# Reshaping a minibinder on a phosphatase surface

The binder covers a mostly helical face of a phosphatase, with a hydrophobic patch bordered by polar and charged side chains.

Target sequence: MKKLLIAGLISFGMVGTSHAAISSTVAELSAVDAMENVMIINNAIPDEIMEDSHMIAYGAVTQLTAKIDKSIANGLNENVPCEIITSVLTTQNFTPWLKSIQKVHSTAADRSNEKLVSALATYTLAKCTEIKD

Starting minibinder, 77 residues: MKSKDERIANWLLDVLEDMTEDFVKLRPHIDPSDREEIKQFFRDYLAMIKELAKKHGDDLAKRVEKAEKDFDLDFSQ

Backbone model:
């Protein structure tokens, strides 16, 4: 299995322990903060618009969550369990996009990428669960 | 009426098509070594779908076979 697939499964399992569920709205806000860090670390935001970094990250996240929401709906229409939907989408849908912006190869960059993947996995499970209920 | 495994496999193929569209569009911005990692990931993903699709009829088997052929053509660069 690929590193991103394994990391997603581990993070997913830990979120699934007896803690209160996080709403998809809260999870999306966490994903925006994580995306902002990824974009800054990878020099994806020009200096002259750095003050807009949070809004730029919000725009990027909403593009990804729109794709996630569509794929969740399609998966639920096929009665795919939310656990499978979350595992697949958090490792598959983001890989080409993440690699297209990943220009810095450091421990800090790797941690920022892992935080973003974890936040999107939390969003996906929360959203899938909310739509299913 | 489709089985649970057949429905999951069809959905996984839908996700693969979306990822392939993204990869083809984003390829110029992805480092060559990362492209090879993505290709290997897609191979592993297809292998999972093929295993899930086992024993579930000719239509799904044909879809998997087409996806393998399309992968070879799209990612031969």
């Amino acid at each position: 299995m690929k590193k991103l697939l394994i990391a997603g499964l581990i993070s997913f399992g830990m979120v699934g322990t007896s803690h209160a569920a996080i709403s998809s709205t809260v999870a999306e806000l966490s994903a925006v903060d994580a995306m902002e860090n990824v974009m800054i670390i990878n020099n994806a935001i020009p200096d002259e618009i750095m003050e807009d970094s949070h809004m730029i990250a919000y725009g990027a996240v909403t593009q990804l969550t729109a794709k996630i929401d569509k794929s969740i709906a399609n998966g639920l229409n096929e009665n795919v369990p939310c656990e499978i939907i979350t595992s697949v989408l958090t490792t598959q849908n983001f890989t080409p996009w993440l690699k297209s912006i990943q220009k810095v190869h450091s421990t800090a960059a790797d941690r920022s990428n892992e935080k973003l993947v974890s936040a999107l996995a939390t969003y996906t499970l929360a959203k899938c669960t909310e739509i299913k209920d | 009426m489709k089985s649970k495994d057949e429905r999951i496999a069809n959905w996984l193929l839908d996700v693969l098509e979306d990822m392939t569209e993204d990869f083809v569009k984003l390829r110029p911005h992805i480092d060559p070594s990362d492209r090879e990692e993505i290709k290997q990931f897609f191979r592993d993903y297809l292998a999972m779908i093929k295993e899930l699709a086992k024993k579930h009829g000719d239509d799904l088997a044909k879809r998997v076979e087409k996806a393998e052929k399309d992968f070879d053509l799209d990612f031969s660069q």

Binder helix 1 lays W11 and V15 against target V88 and L89, while helix 2 runs past target Q92 and K99. Every complex here is a model, and every binding outcome is computed rather than measured.

## Design 1: L12Q, V15W, F23I, Q40H

Binder L12 and V15 share target V88, F23 touches target P96, and Q40 has no steady partner. With these mutations, the binder is predicted to fall far short of the starting design. No reliable pose emerges, so new contacts are unknown; tryptophan may be too large for valine's place.

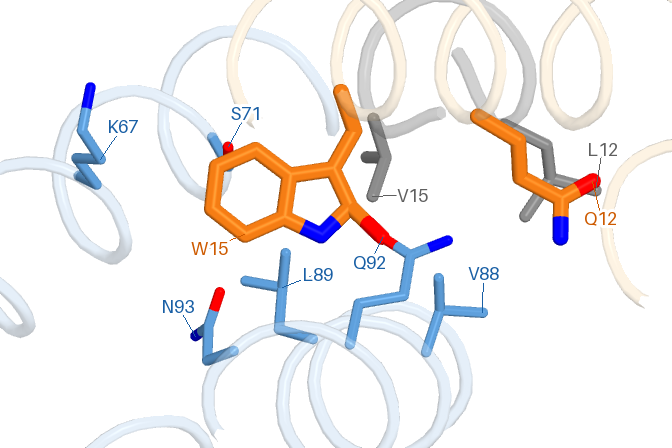
V15W and L12Q near target V88, L89 and Q92, with old side chains gray, new ones orange and target residues blue. These views use one predicted model apiece and draw its polar contacts as dashes; some don't hold up in repeat predictions, and the text doesn't count them.

## Design 2: R7Y, D22N, I30Y, Q40Y

Binder R7 hydrogen-bonds to target E78's backbone, D22 pairs with target K67, and loop residue I30 contacts target P96, K99 and S100. If the binder takes these mutations, engagement is expected to be severely impaired. The placement is uncertain, but neutralizing D22 presumably costs its salt bridge.

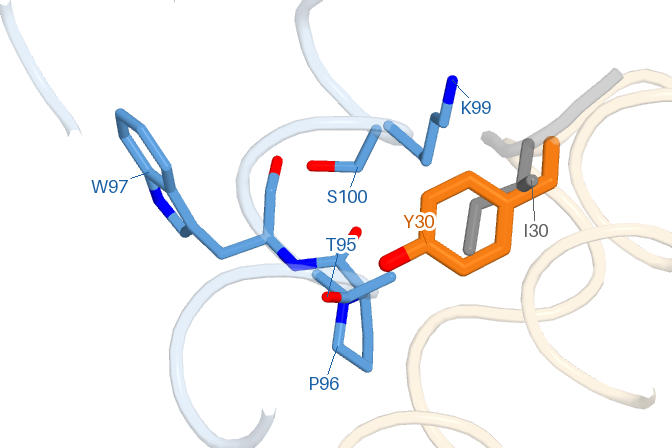
I30Y overlaid on the earlier pose, near target P96, K99 and S100.

## Design 3: F23L, D44T

Binder F23 rests on target P96, while D44 lacks a steady contact. This variant is predicted to bind far less avidly than the starting design. It docks unconvincingly, and the known contacts hardly explain so large a loss.

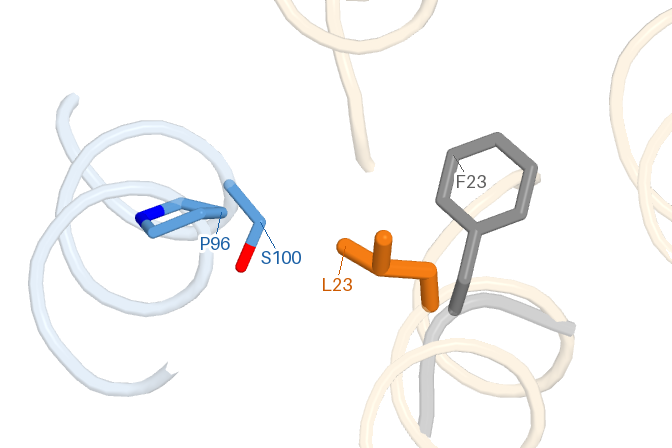
F23L beside target P96 and S100.

## Design 4: R7K, F23Y, I30V, D34S

Binder R7 meets target E78, F23 and I30 share target P96, and D34 pairs with target K99. Together, the mutations produce a predicted loss in binding. The geometry is unresolved, though serine's inability to keep the salt bridge may contribute.

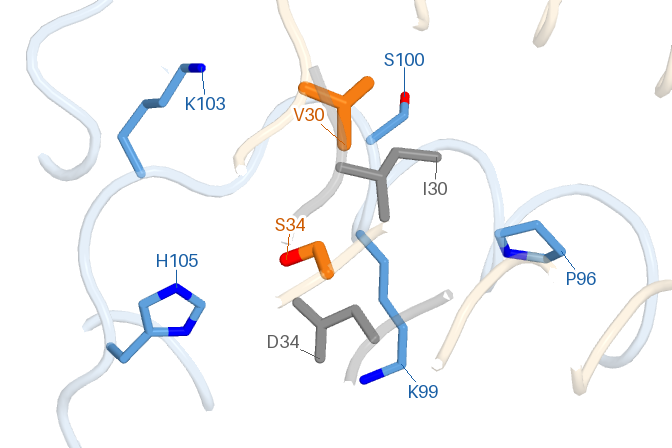
I30V and D34S near target P96, K99 and S100.

## Design 5: R7W, V15P, F41M, Y45Q

Binder V15, F41 and Y45 all touch target Q92, and R7 contacts target E78. The computed verdict is much weaker binding. No dependable complex results; proline may disrupt helix 1, since it cannot donate a backbone hydrogen bond.

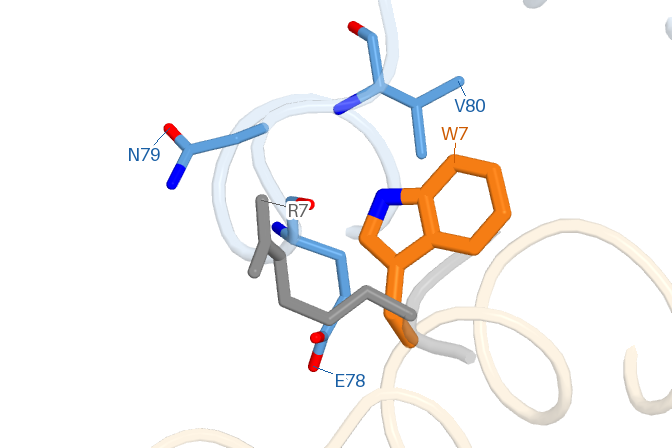
R7W overlaid on the earlier pose, near target E78, N79 and V80.

## Design 6: R7Y, E37L

Binder R7 bonds to target E78's backbone, and E37 forms a salt bridge with target K99. As long as this pair of mutations is included, the binder is expected to underperform the start badly. Its position is unclear, but both polar anchors are plausibly lost.

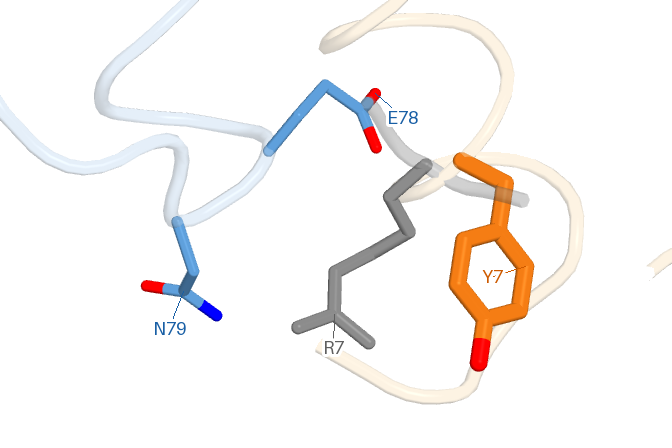
R7Y overlaid on the earlier pose, beside target E78 and N79.

## Design 7: I8M, D22Q, Q40S, Y45H

Binder I8 touches target V80, D22 pairs with target K67, and Y45 covers target V88 and Q92. With these changes, engagement is predicted to suffer greatly. Without a trustworthy pose, I can only suspect the lost charge and altered packing.

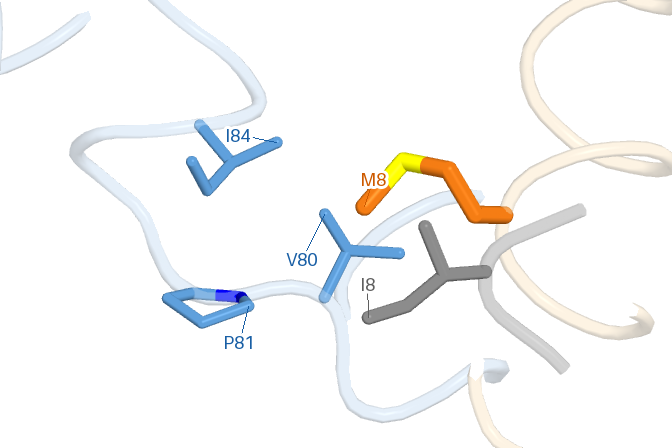
I8M near target V80, P81 and I84.

## Design 8: I8S, W11F, I38H, Q40E

Binder I8 and W11 share target V80, W11 also bonds to target S71's backbone, and I38 meets target T95 and K99. This variant is predicted to bind less avidly than the start. Its contacts are undetermined; replacing two isoleucines with polar residues may weaken hydrophobic packing.

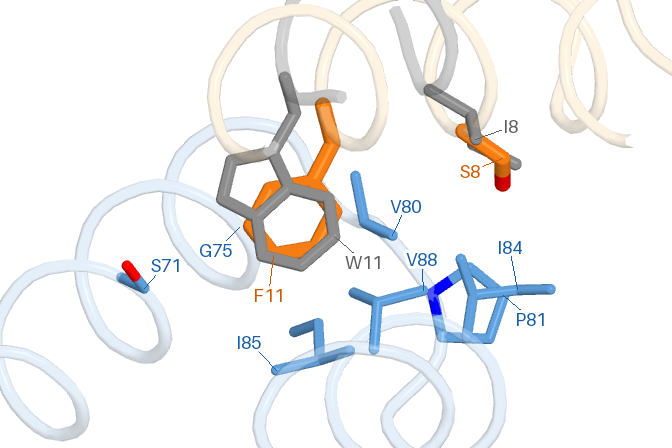
W11F and I8S near target S71, V80, I85 and V88.

## Design 9: L12E, L26A, Q40M, F41Y

Binder L12 touches target V88, L26 spans target P96, W97 and S100, and F41 meets target T91 and Q92. Introduced together, the mutations lower modelled binding. No clear pose emerges, but a carboxylate beside valine and a shortened leucine are plausible liabilities.

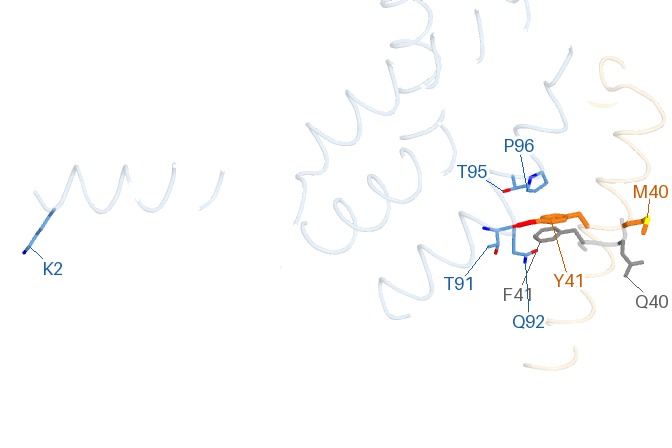
F41Y and Q40M near target T91, Q92 and T95.

## Design 10: R7Y, I8L, F23D, I30Q

Binder R7 and I8 touch target E78 and V80 respectively, while F23 and I30 share target P96. The predicted verdict is far worse binding. The arrangement is uncertain, though aspartate and glutamine may cover a proline ring poorly.

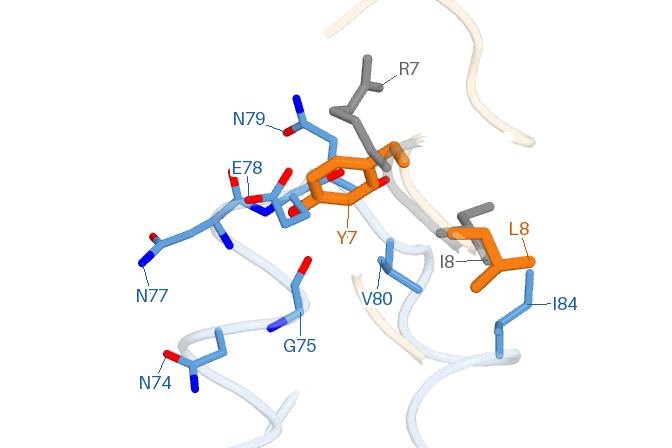
I8L and R7Y overlaid on the earlier pose, near target E78 and V80.

## Design 11: L26I, Y45R

Binder L26 lies against target P96, W97 and S100, and Y45 against target V88 and Q92. Carrying both mutations, the binder is expected to trail the start by a wide margin. It cannot be placed reliably; arginine's charge or isoleucine's branching may fit badly.

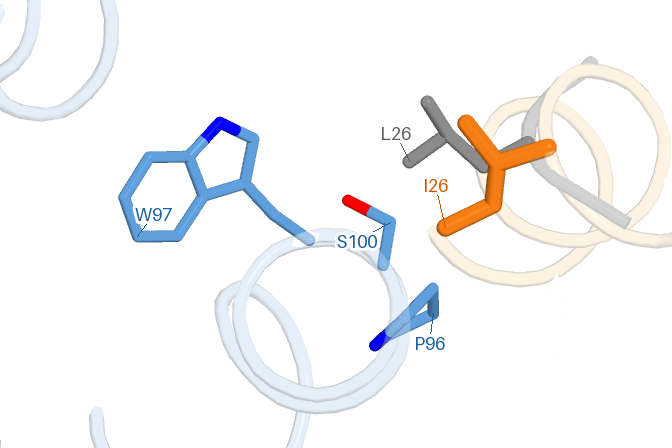
L26I overlaid on the earlier pose, beside target P96, W97 and S100.

## Design 12: I8V, L12F, L26M, I38M

Binder I8, L12, L26 and I38 have partners including target V80, V88, W97 and T95 respectively. If all four change, predicted engagement is sharply reduced. No credible pose explains why, but all remain hydrophobic, suggesting that shape matters.

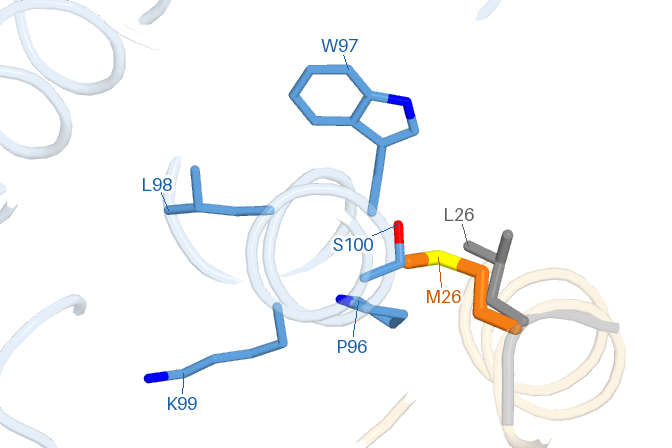
L26M overlaid on the earlier pose, near target P96, W97 and S100.

## Design 13: M19Q, Y45F

Binder M19 and Y45 approach target Q92 from helices 1 and 2, and Y45 also touches target V88. This variant is predicted to bind more avidly than the start, so both mutations carry forward in the best design so far.

Binder Q19 stays against target Q92, F45 only grazes its old partners, and E37 loses its salt bridge to target K99. An amide may suit the neighboring glutamine better than methionine does, and phenylalanine has no hydroxyl to desolvate. Still, the contacts do not explain the gain, and neither mutation is tested alone.

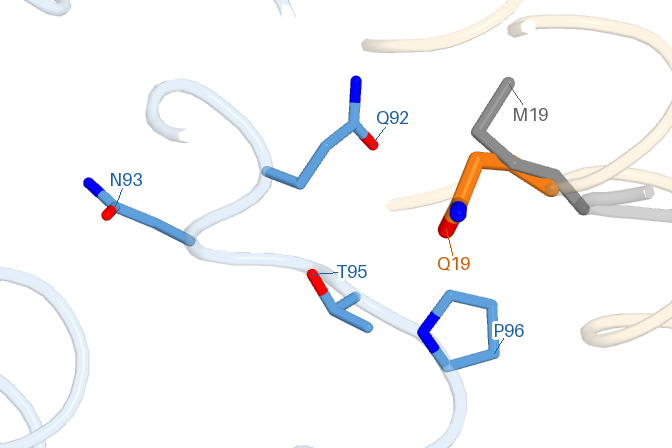
M19Q beside target Q92 and N93.

## Design 14: W11F, D14S, M48E, F71M

Binder W11 bonds to target S71's backbone and lies among target N74, G75, V80, I85, V88 and L89. The other three residues have no steady partners. Introduced into the best design so far, these mutations produce a predicted gain, and all are kept.

Binder F11 loses the hydrogen bond and target L89 but retains the rest. Binder S14 brushes target N74, E48 reaches target I6, and M71 on helix 3 remains without a steady contact. Elsewhere, binder N10 meets target E78, L12 meets target I6, and D18 forms a salt bridge with target K70.

The broader footprint may outweigh the lost bond. W11F also appears in design 8, which fares worse, so it cannot simply take the credit.

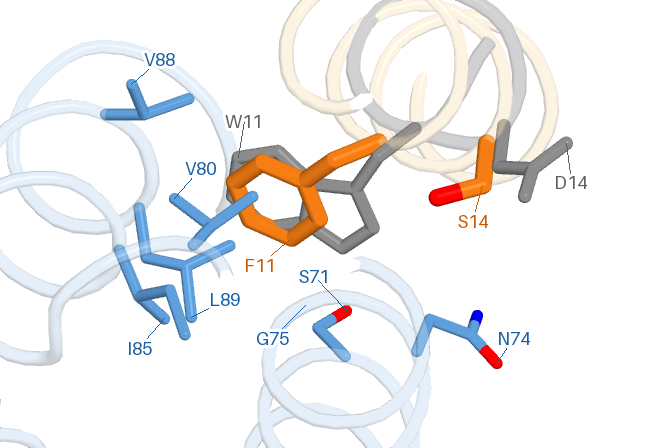
W11F and D14S near target S71, N74, V80 and V88.

## Design 15: F11V, V15L, F41L, L52G

Binder F11 and V15 cover the patch around target V88, F41 now touches target K2 and Q92, and L52 grazes target I10. The computed verdict is binding far below the best design so far. The pose is unresolved; removing two rings may leave gaps, and glycine may loosen helix 2.

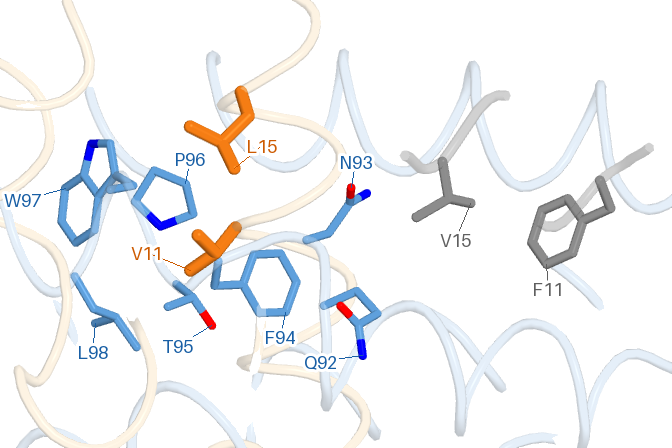
F11V and V15L overlaid on the earlier pose, with target Q92, N93 and P96.

## Design 16: F11M, Q19E, I30W, D34Q

Binder F11 occupies the hydrophobic patch, Q19 touches target Q92 and N93, and I30 and D34 share target K99. With these mutations included, the binder is expected to greatly underperform the best design so far. No convincing complex appears; flexible methionine may replace the ring poorly, and tryptophan may crowd the loop.

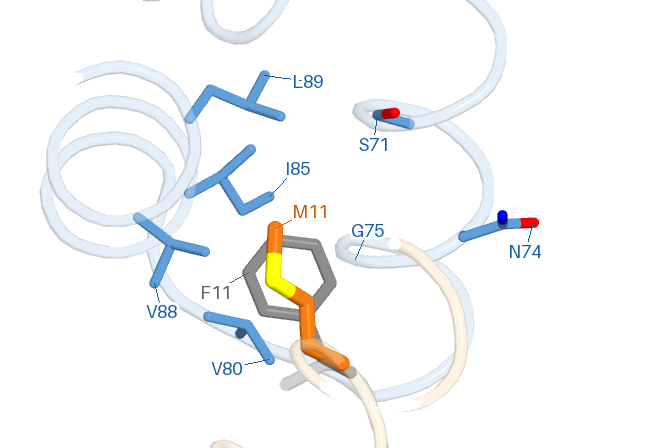
F11M near target V80, I85 and V88.

## Design 17: D34E, I38R, F41H, D70K

On helix 2, binder D34 touches target K99, I38 meets target T95 and K99, and F41 meets target K2 and Q92. Binder D70 has no steady partner. If the binder takes these mutations, its predicted engagement is enhanced, and all four carry forward.

Binder E34 forms a salt bridge with target K99 and touches target S100, while E37 regains its own bridge to that lysine. Binder R38 hydrogen-bonds to target Q92's backbone and lies along target P96 and S100. Binder H41 also bonds to target Q92 and contacts target P96; K70 still lacks a partner.

Meanwhile, binder F23, L26 and I30 release target P96. Helix 2 thus takes over the proline while adding polar bonds, which probably explains the shared gain.

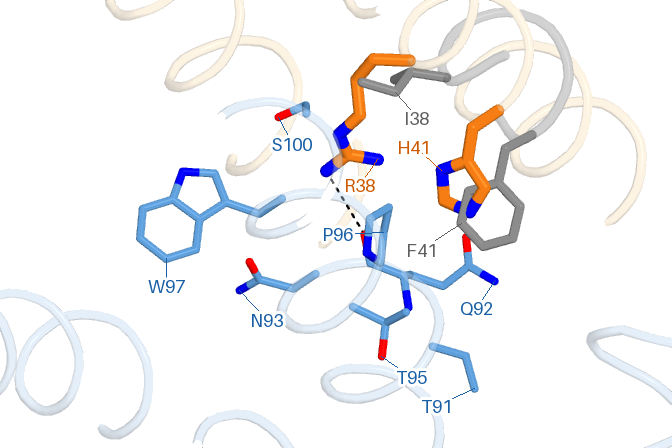
F41H and I38R near target Q92, P96 and S100.

## Design 18: L52F, H56F

Binder L52 now just brushes target I6, and loop residue H56 has no steady partner. This variant is predicted to bind less avidly than the best design so far, and is set aside.

Binder F52 rests against target I6 and I10, F56 finds no partner, and E48 gains a hydrogen bond to target L5's backbone. These added contacts do not explain the loss.

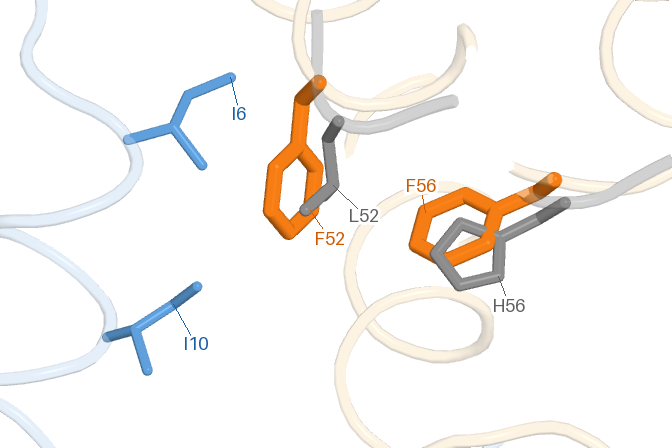
L52F and H56F with target I6 and I10.

## What this target wants

Design 17 is the overall best, combining the mutations of designs 13, 14 and 17. It is predicted to bind far better than the start, with a confidently modelled interface.

Final sequence: MKSKDERIANFLLSVLEDQTEDFVKLRPHIDPSEREERKQHFRDFLAEIKELAKKHGDDLAKRVEKAEKKMDLDFSQ

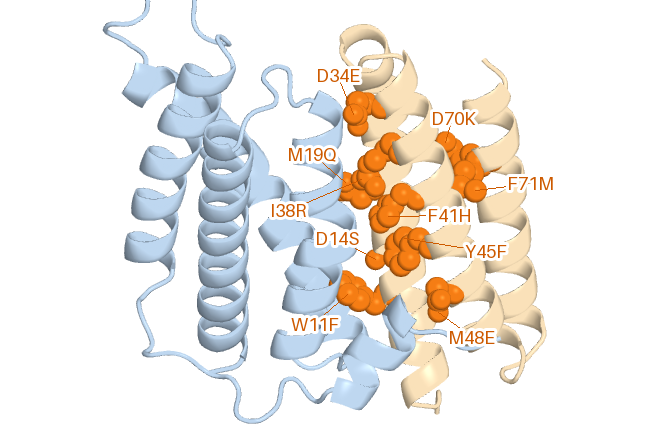
The final complex, with the target pale blue, the binder pale orange and side chains that differ from the start as orange spheres.

The predictions favor a hydrophobic center: an aromatic ring at binder position 11 against target V80, I85 and V88, supported by aliphatic L12 and V15. Binder I8, F45 and E48 extend the cover onto the target helix bearing L5, I6 and I10.

Beside this, they favor polar partners: an amide at binder position 19 by target N93, and hydrogen-bonding R38 and H41 at target Q92. Acidic binder residues meet the lysines, with D22 at target K67, D31 at target K103, and E34 and E37 at target K99. Binder K2 supplies a positive charge for target E78.

They disfavor combinations that remove the ring at binder position 11, make 12 polar, put bulk or proline at 15, neutralize 22, or place an aromatic at 7. Because every design changes several residues, these preferences remain inferences about combinations.